User: The target is a bacterial DUF1203 domain-containing protein.

Target sequence: MKHNFQIKGIDRANIEHLFQLDEAELAQLDAVKMMVDHKPGFPCRVSLQDAEIGEEVLLFSYDHLKVASPYKGHSPVFVRQNATTAQPQINEVPVMLRHRLLSVRAFDEQAMMQTARTVKGEQLEDTIDELFDDAQIQFLQVHNAGPGCYNCAVERV

Starting minibinder: DDEEEEEVYELLKELLGKYLNPELIKEYWRVMRYYLRRKGLSPEERKEEFERFIEEFKEMIKEAEEQ

The two are predicted to dock like this:
């Protein structure tokens, strides 16, 4: 592997306030509480782990690319009620991603999308390494494939 | 409306069942349904957008398998 990377999930601190809202307040934000009833099926973007059966999760719209770019965007994400912010090591891919079909989107320093690839999650390490061969690429964002939602960011290290 | 969404879910299972296990297909369906309902789309517009998502997903799966 020629390039080092680090995967970053959502920092719990940035969305902590949502867990203090009641159902009426959540509904005003179009956020929904759900009980997890199967695994996999509720990938948490804070812990970067699939939620366990019996846990509560929150489904809400997250601004995953909030910049002055045509590619600014949001998508629905699940977050476990009691998630701790993930701390992946350098070059570590969370197991949550390995069993999914992924869309890997590559951006330059202006947050303009330069390319995207659809890959099986077990190929993510090699895909990141290949994309980072292009020095113009500054960071990646990983979504589930197709009309899939945001999972995480990938930074150069 | 729920009956139409169930028909689309069954189509999704038929189209994607060779590529994804049922739990992941249900994950996509649940999130896509949530997303489409938030946009204030008419039933016809929602169905059109959902069908577009399905075609996009099929094309992306074919691309991934060819690599």
């Amino acid at each position: 592997m020629k390039h080092n990377f680090q995967i970053k999930g959502i920092d719990r601190a940035n969305i902590e306030h949502l867990f203090q809202l009641d159902e009426a307040e959540l509904a005003q934000l179009d956020a929904v509480k759900m009980m997890v009833d199967h695994k996999p099926g509720f990938p948490c973007r804070v812990s970067l782990q699939d939620a366990e059966i019996g846990e509560e999760v929150l489904l809400f719209s997250y601004d995953h690319l909030k910049v002055a770019s045509p590619y600014k965007g949001h998508s629905p994400v699940f977050v476990r009620q009691n998630a701790t912010t993930a701390q992946p090591q350098i070059n570590e891919v969370p197991v949550m991603l390995r069993h999914r079909l992924l869309s890997v989107r590559a951006f330059d320093e202006q947050a303009m999308m330069q390319t995207a690839r659809t890959v099986k999650g077990e190929q993510l390490e090699d895909t990141i390494d290949e994309l980072f061969d292009d020095a113009q690429i500054q960071f990646l964002q990983v979504h589930n494939a197709g009309p899939g939602c945001y999972n995480c960011a990938v930074e150069r290290v | 409306d729920d009956e139409e969404e169930e028909e689309v879910y069954e189509l999704l299972k038929e189209l994607l069942g060779k590529y994804l296990n049922p739990e992941l297909i249900k994950e996509y369906w649940r999130v896509m349904r949530y997303y489409l309902r938030r946009k204030g789309l008419s039933p016809e517009e929602r169905k059109e957008e959902f069908e577009r998502f399905i075609e996009e997903f099929k094309e992306m799966i074919k691309e991934a398998e060819e690599q």

Model: All structures and effects on binding here are computational predictions, not measurements.

User: Evaluate the effect of the binder edits E27->D + E56->D on affinity.

Model: Predicted affinity falls sharply. In the binder's second helix, E27 lies against the target's G41 and P43, forms a salt bridge with its R100 and hydrogen-bonds to its N144. E56, in the third helix, only grazes target G146. The candidate has no reliable pose. Aspartate keeps the charge but may be too short for E27's partners, though either edit could contribute.

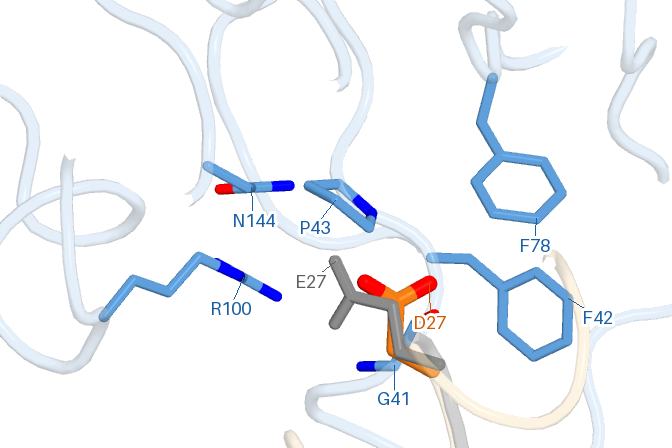
E27->D near target G41, P43, R100 and N144, with the old side chain gray, the new one orange and target residues blue. Here and below, any dashes link polar atoms that lie close in one sampled model; the text counts only contacts that most of the models share.

User: Does L24->K + F57->M make this a weaker binder?

Model: Yes, far weaker in the prediction. Binder L24 rests against target P40 and R100, while binder F57, in the third helix, covers the target's A145, G146 and P147. With both edited, the binding position becomes uncertain. Lysine would put a positive charge beside R100 and methionine removes a flat ring, so both are plausible causes.

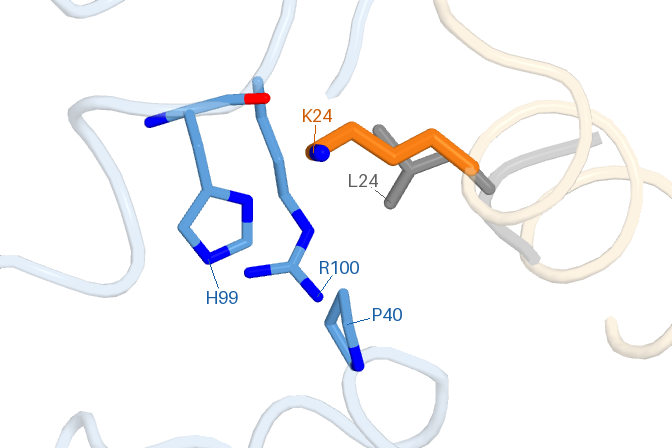
L24->K beside target P40, H99 and R100.

User: Briefly, how does Y28->F + E56->A fare against the baseline?

Model: Much worse, as modelled, with no dependable pose. Binder Y28 touches target N144 and hydrogen-bonds to the backbone of target L101 and A145. Phenylalanine lacks the hydroxyl for such bonds. That seems a likelier cause than trimming the peripheral E56, but the edits are not separated.

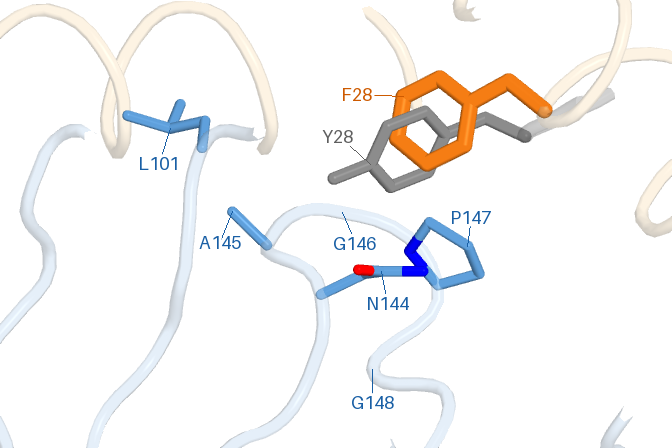
Y28->F near target L101, N144 and A145.

User: Were the binder to carry E27->I + F53->M, how would it fare?

Model: Likely far worse than the baseline. Isoleucine cannot reproduce E27's salt bridge to target R100 or its hydrogen bond to target N144. Methionine replaces a third-helix ring that leans on target P147. The complex is too uncertain to show which loss matters more.

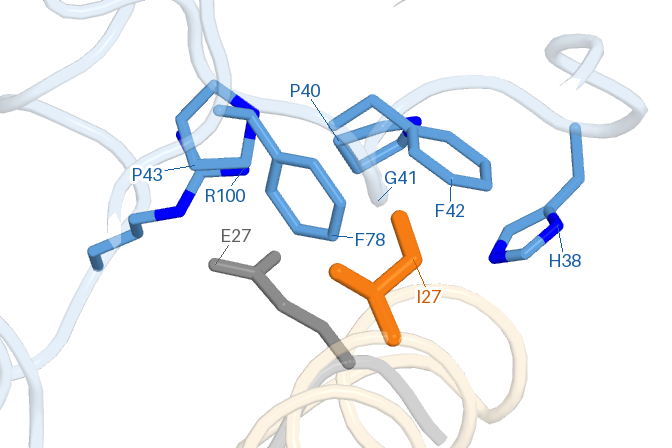
E27->I, laid onto the earlier design's pose, near target G41, P43 and R100.

User: Predict the direction in which F57->Q + I61->Y shifts affinity.

Model: Downward, with a steep drop expected. Glutamine puts a polar group where F57 covers the target's A145–P147 loop, and tyrosine adds bulk where binder I61 just brushes target L101. No trustworthy pose emerges, so lost nonpolar contact and crowding are only possible explanations.

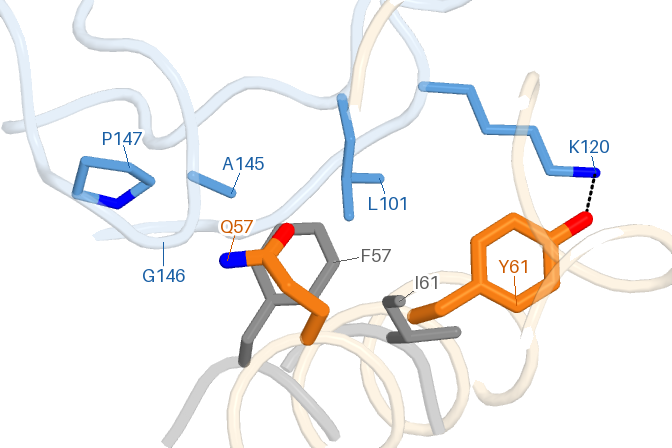
F57->Q + I61->Y near target L101, A145, G146 and P147.

User: Thinking about M32->Y + F57->Q. Worth it?

Model: Probably not; binding is predicted to fall. Binder M32 and F57 both touch target P147, from different helices, and the candidate again lacks a settled placement. The recurrence of F57->Q suggests the ring matters, although M32 changes too.

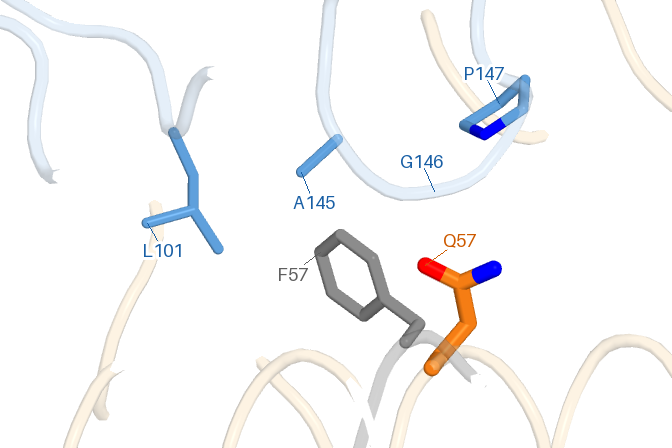
F57->Q beside target A145, G146 and P147.

User: Evaluate the effect of L24->F + F57->R on affinity.

Model: Computed affinity decreases greatly, and the pose is unreliable. Phenylalanine may be too bulky for L24's place by target P40 and R100, while arginine brings a charge to the uncharged loop under F57. The starting design remains the baseline.

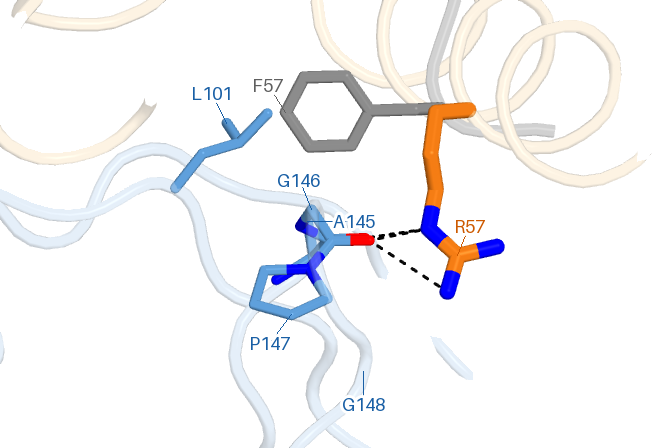
F57->R near target L101, A145, G146 and P147.

User: Does Y35->Q + M60->Q make this a weaker binder?

Model: No, a stronger one is predicted. In the binder's second helix, Y35 hardly reaches target P76, whereas Q35 sits against it and hydrogen-bonds to the backbone of target P147. In the third helix, Q60 keeps M60's contact with target T118, adds A145 and hydrogen-bonds to the G146 backbone. Binder Q67 also gains a bond to the T118 backbone. Amides plausibly suit these exposed backbone groups, though neither edit can be credited alone. Both enter the baseline.

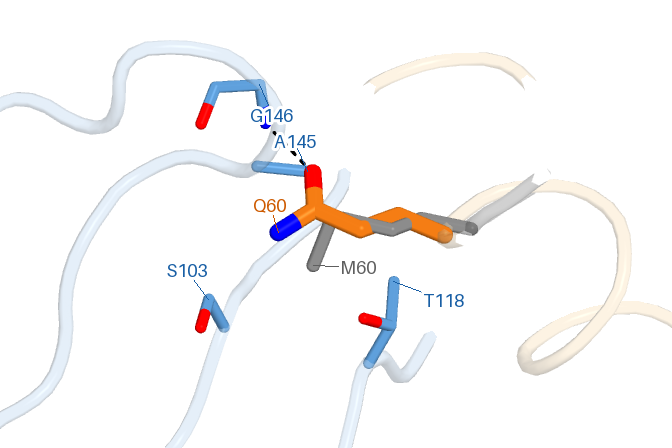
M60->Q near target T118, A145 and G146.

User: How does Q35->M compare with that baseline?

Model: About equally, by prediction. Methionine gives up the hydrogen bond to target P147 but touches both P76 and P147. Elsewhere, binder K26 gains target H38 and binder F53 loses P147. Nonpolar contact apparently can stand in for the bond. Q35 stays.

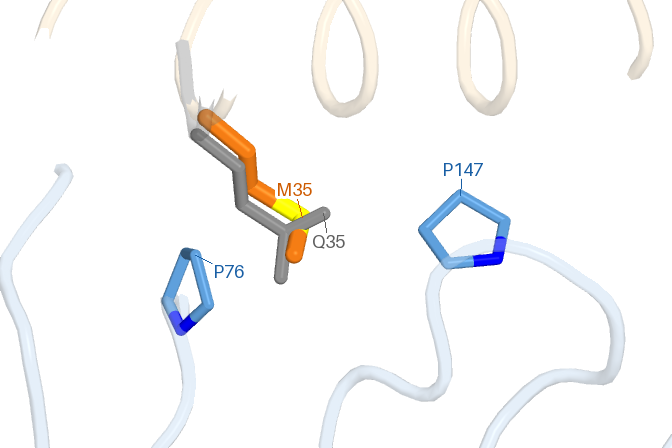
Q35->M beside target P76 and P147.

User: If the binder carried E27->D + V31->I, how would it do?

Model: Likely much worse than the baseline. Binder D27 retains only target G41, losing P43 and the bonds to R100 and N144, though it also escapes the like charge of target D50. Binder Y28 loses its bond to the target L101 backbone. In the middle of the second helix, I31 extends valine's contacts with target P76 and C149 to L59, F78 and P147. The shortened acid is the likelier culprit, but isoleucine is not tested alone.

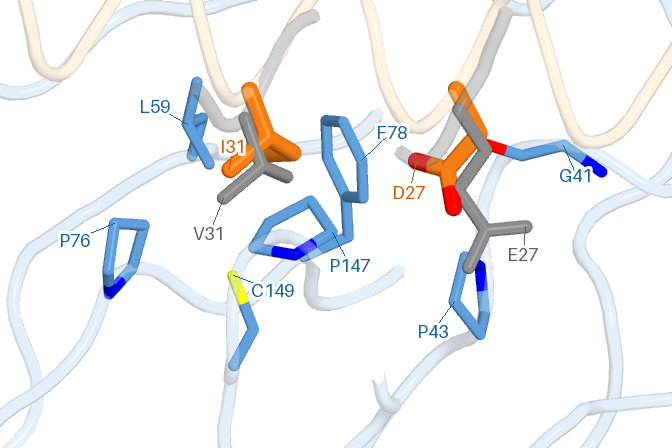
E27->D + V31->I near target G41, P43, L59, P76, F78, P147 and C149.

User: Which way does V31->M shift affinity?

Model: Upward; affinity likely rises. Methionine keeps target P76 and C149 and also reaches F78, so a longer, flexible nonpolar side chain seems to fill this hydrophobic patch better. Binder R30 gains a salt bridge with target D37, while binder Y34 and Q67 lose hydrogen bonds to the target backbone. M31 joins the baseline.

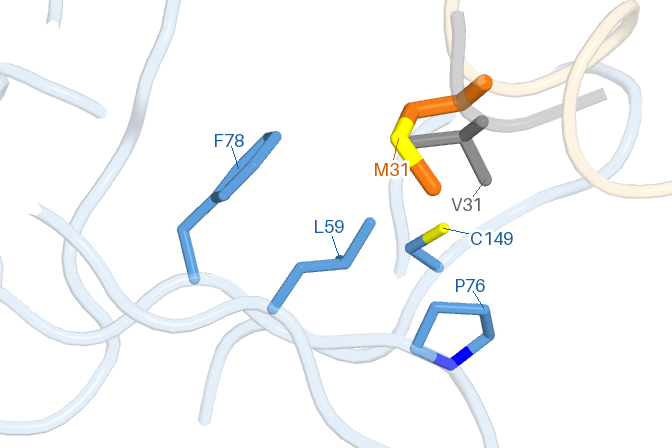
V31->M among target L59, P76, F78 and C149.

User: Considering L24->I + A64->V. Worth it?

Model: Probably, yes. A gain in binding is predicted. Binder I24 touches the same target residues as leucine does: P40, H99 and R100. Near the end of the third helix, V64 extends alanine's contact with target T118 along the strand to V119 and K120. Binder Y19 and L20 also meet target L101, and binder E63 bonds to the T118 backbone. Broader coverage may explain the gain, but the edits' shares are unknown. Both carry forward.

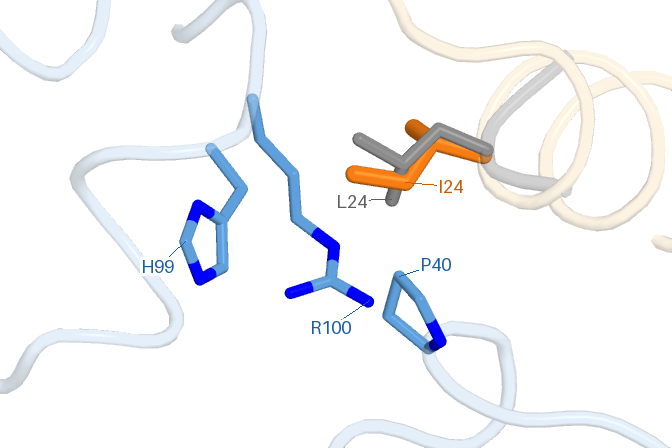
L24->I beside target P40, H99 and R100.

User: Evaluate what R30->L + M32->Y does to affinity.

Model: No discernible effect is predicted. Binder R30 pairs with target D37 and lies against F42, while leucine makes no lasting target contact. Y32 touches target P147 as methionine does. Binder F53 and E56 gain contacts with that loop, while binder Y28 and M31 lose P147. The salt bridge looks dispensable, unless the tyrosine offsets its loss. The baseline is unchanged.

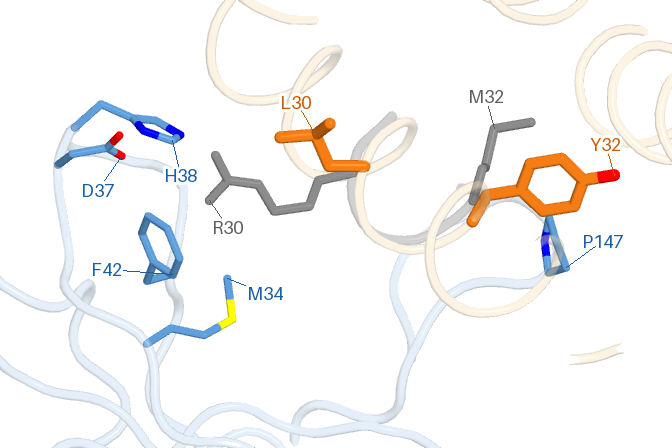
R30->L + M32->Y near target D37, F42 and P147.

User: Does M32->Y alone weaken the binder?

Model: No, modelled binding is essentially unchanged. Tyrosine preserves the contact with target P147, and binder F53 picks up G146 and P147. This suggests that R30->L costs little, and points to F57->Q as the problem in the earlier M32->Y + F57->Q candidate. The baseline keeps M32.

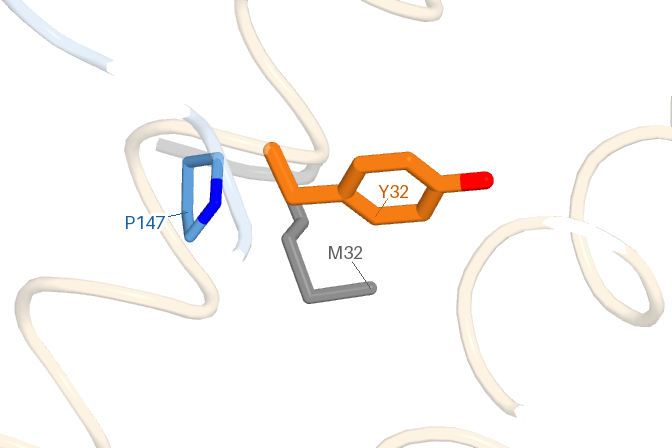
M32->Y beside target P147.

User: How does R38->H fare against the baseline, in short?

Model: About the same, as computed. Binder R38 forms a salt bridge with target D30. Histidine hydrogen-bonds to that residue instead, and binder R37 takes over the salt bridge, which may explain the tolerance. R38 is retained.

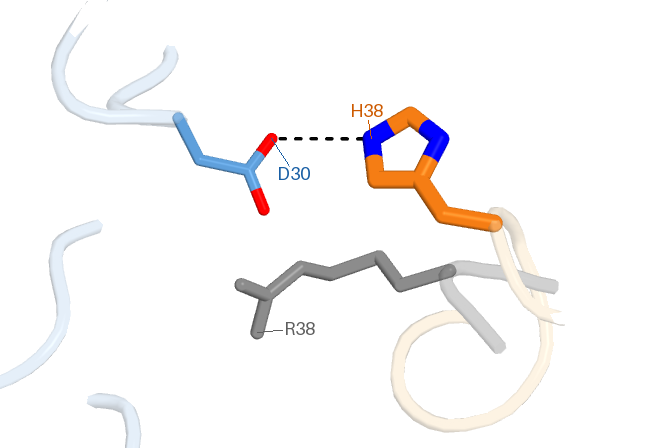
R38->H beside target D30.

User: Were the binder to carry M31->V + F57->S, how would it compare?

Model: Likely far worse than the baseline. Back at valine, binder position 31 loses target L59 but keeps P76, F78, P147 and C149. The small, polar S57 makes no stable target contact, abandoning A145 and G146, and binder Q35 loses its bond to the target P147 backbone. Both edits may hurt, though the fall fits the other candidates that remove F57. Neither is kept.

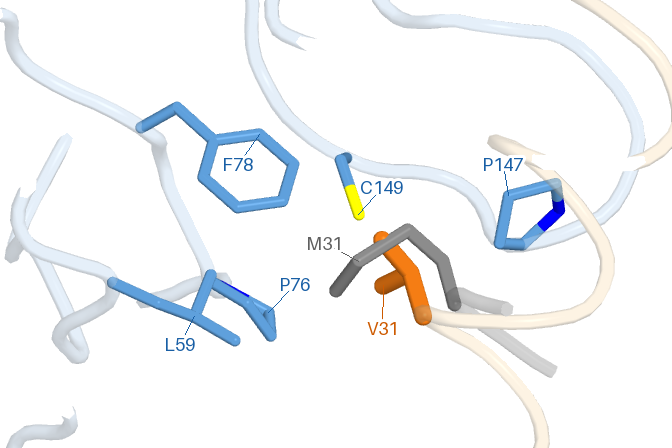
M31->V among target L59, P76, F78, P147 and C149.

User: Which design is best overall?

Model: The baseline carrying L24->I + V31->M + Y35->Q + M60->Q + A64->V. It is predicted to bind far better than the start, with a confidently modelled interface.

Final sequence: DDEEEEEVYELLKELLGKYLNPEIIKEYWRMMRYQLRRKGLSPEERKEEFERFIEEFKEQIKEVEEQ

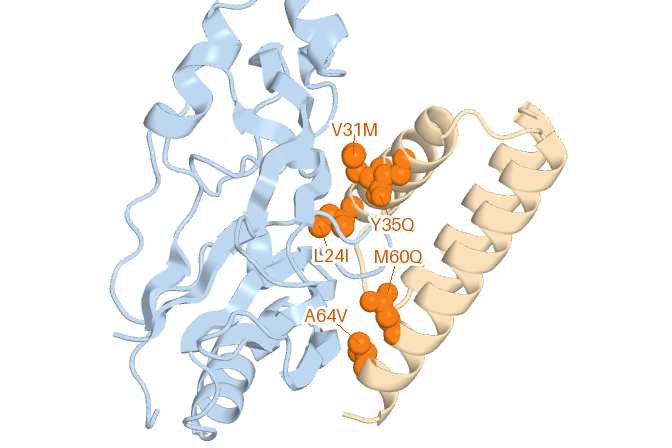
The final complex, with the target pale blue, the binder pale orange and side chains that differ from the start as orange spheres.

User: What does this target want from a binder?

Model: The predictions favor a second helix that combines nonpolar contact with well-placed polar groups. At binder position 31, they prefer methionine to valine against target L59, P76, F78 and C149. They favor leucine or isoleucine at 24 by target P40, glutamate at 27 to reach target R100, and tyrosine at 28 to bond with the target L101 backbone.

On the third helix, they favor phenylalanine at 57 over target A145 and G146, glutamine at 60 for that loop's backbone, and valine at 64 along target T118–K120. There is more freedom at binder position 35 (glutamine or methionine), 32 (methionine or tyrosine), 38 (arginine or histidine) and apparently 30.

The predictions argue against shortening E27 or removing its charge, dropping Y28's hydroxyl, putting lysine or phenylalanine at 24, and replacing F57. These warnings, like the preferences at 60 and 64, rest on paired edits, so each position's share remains an inference.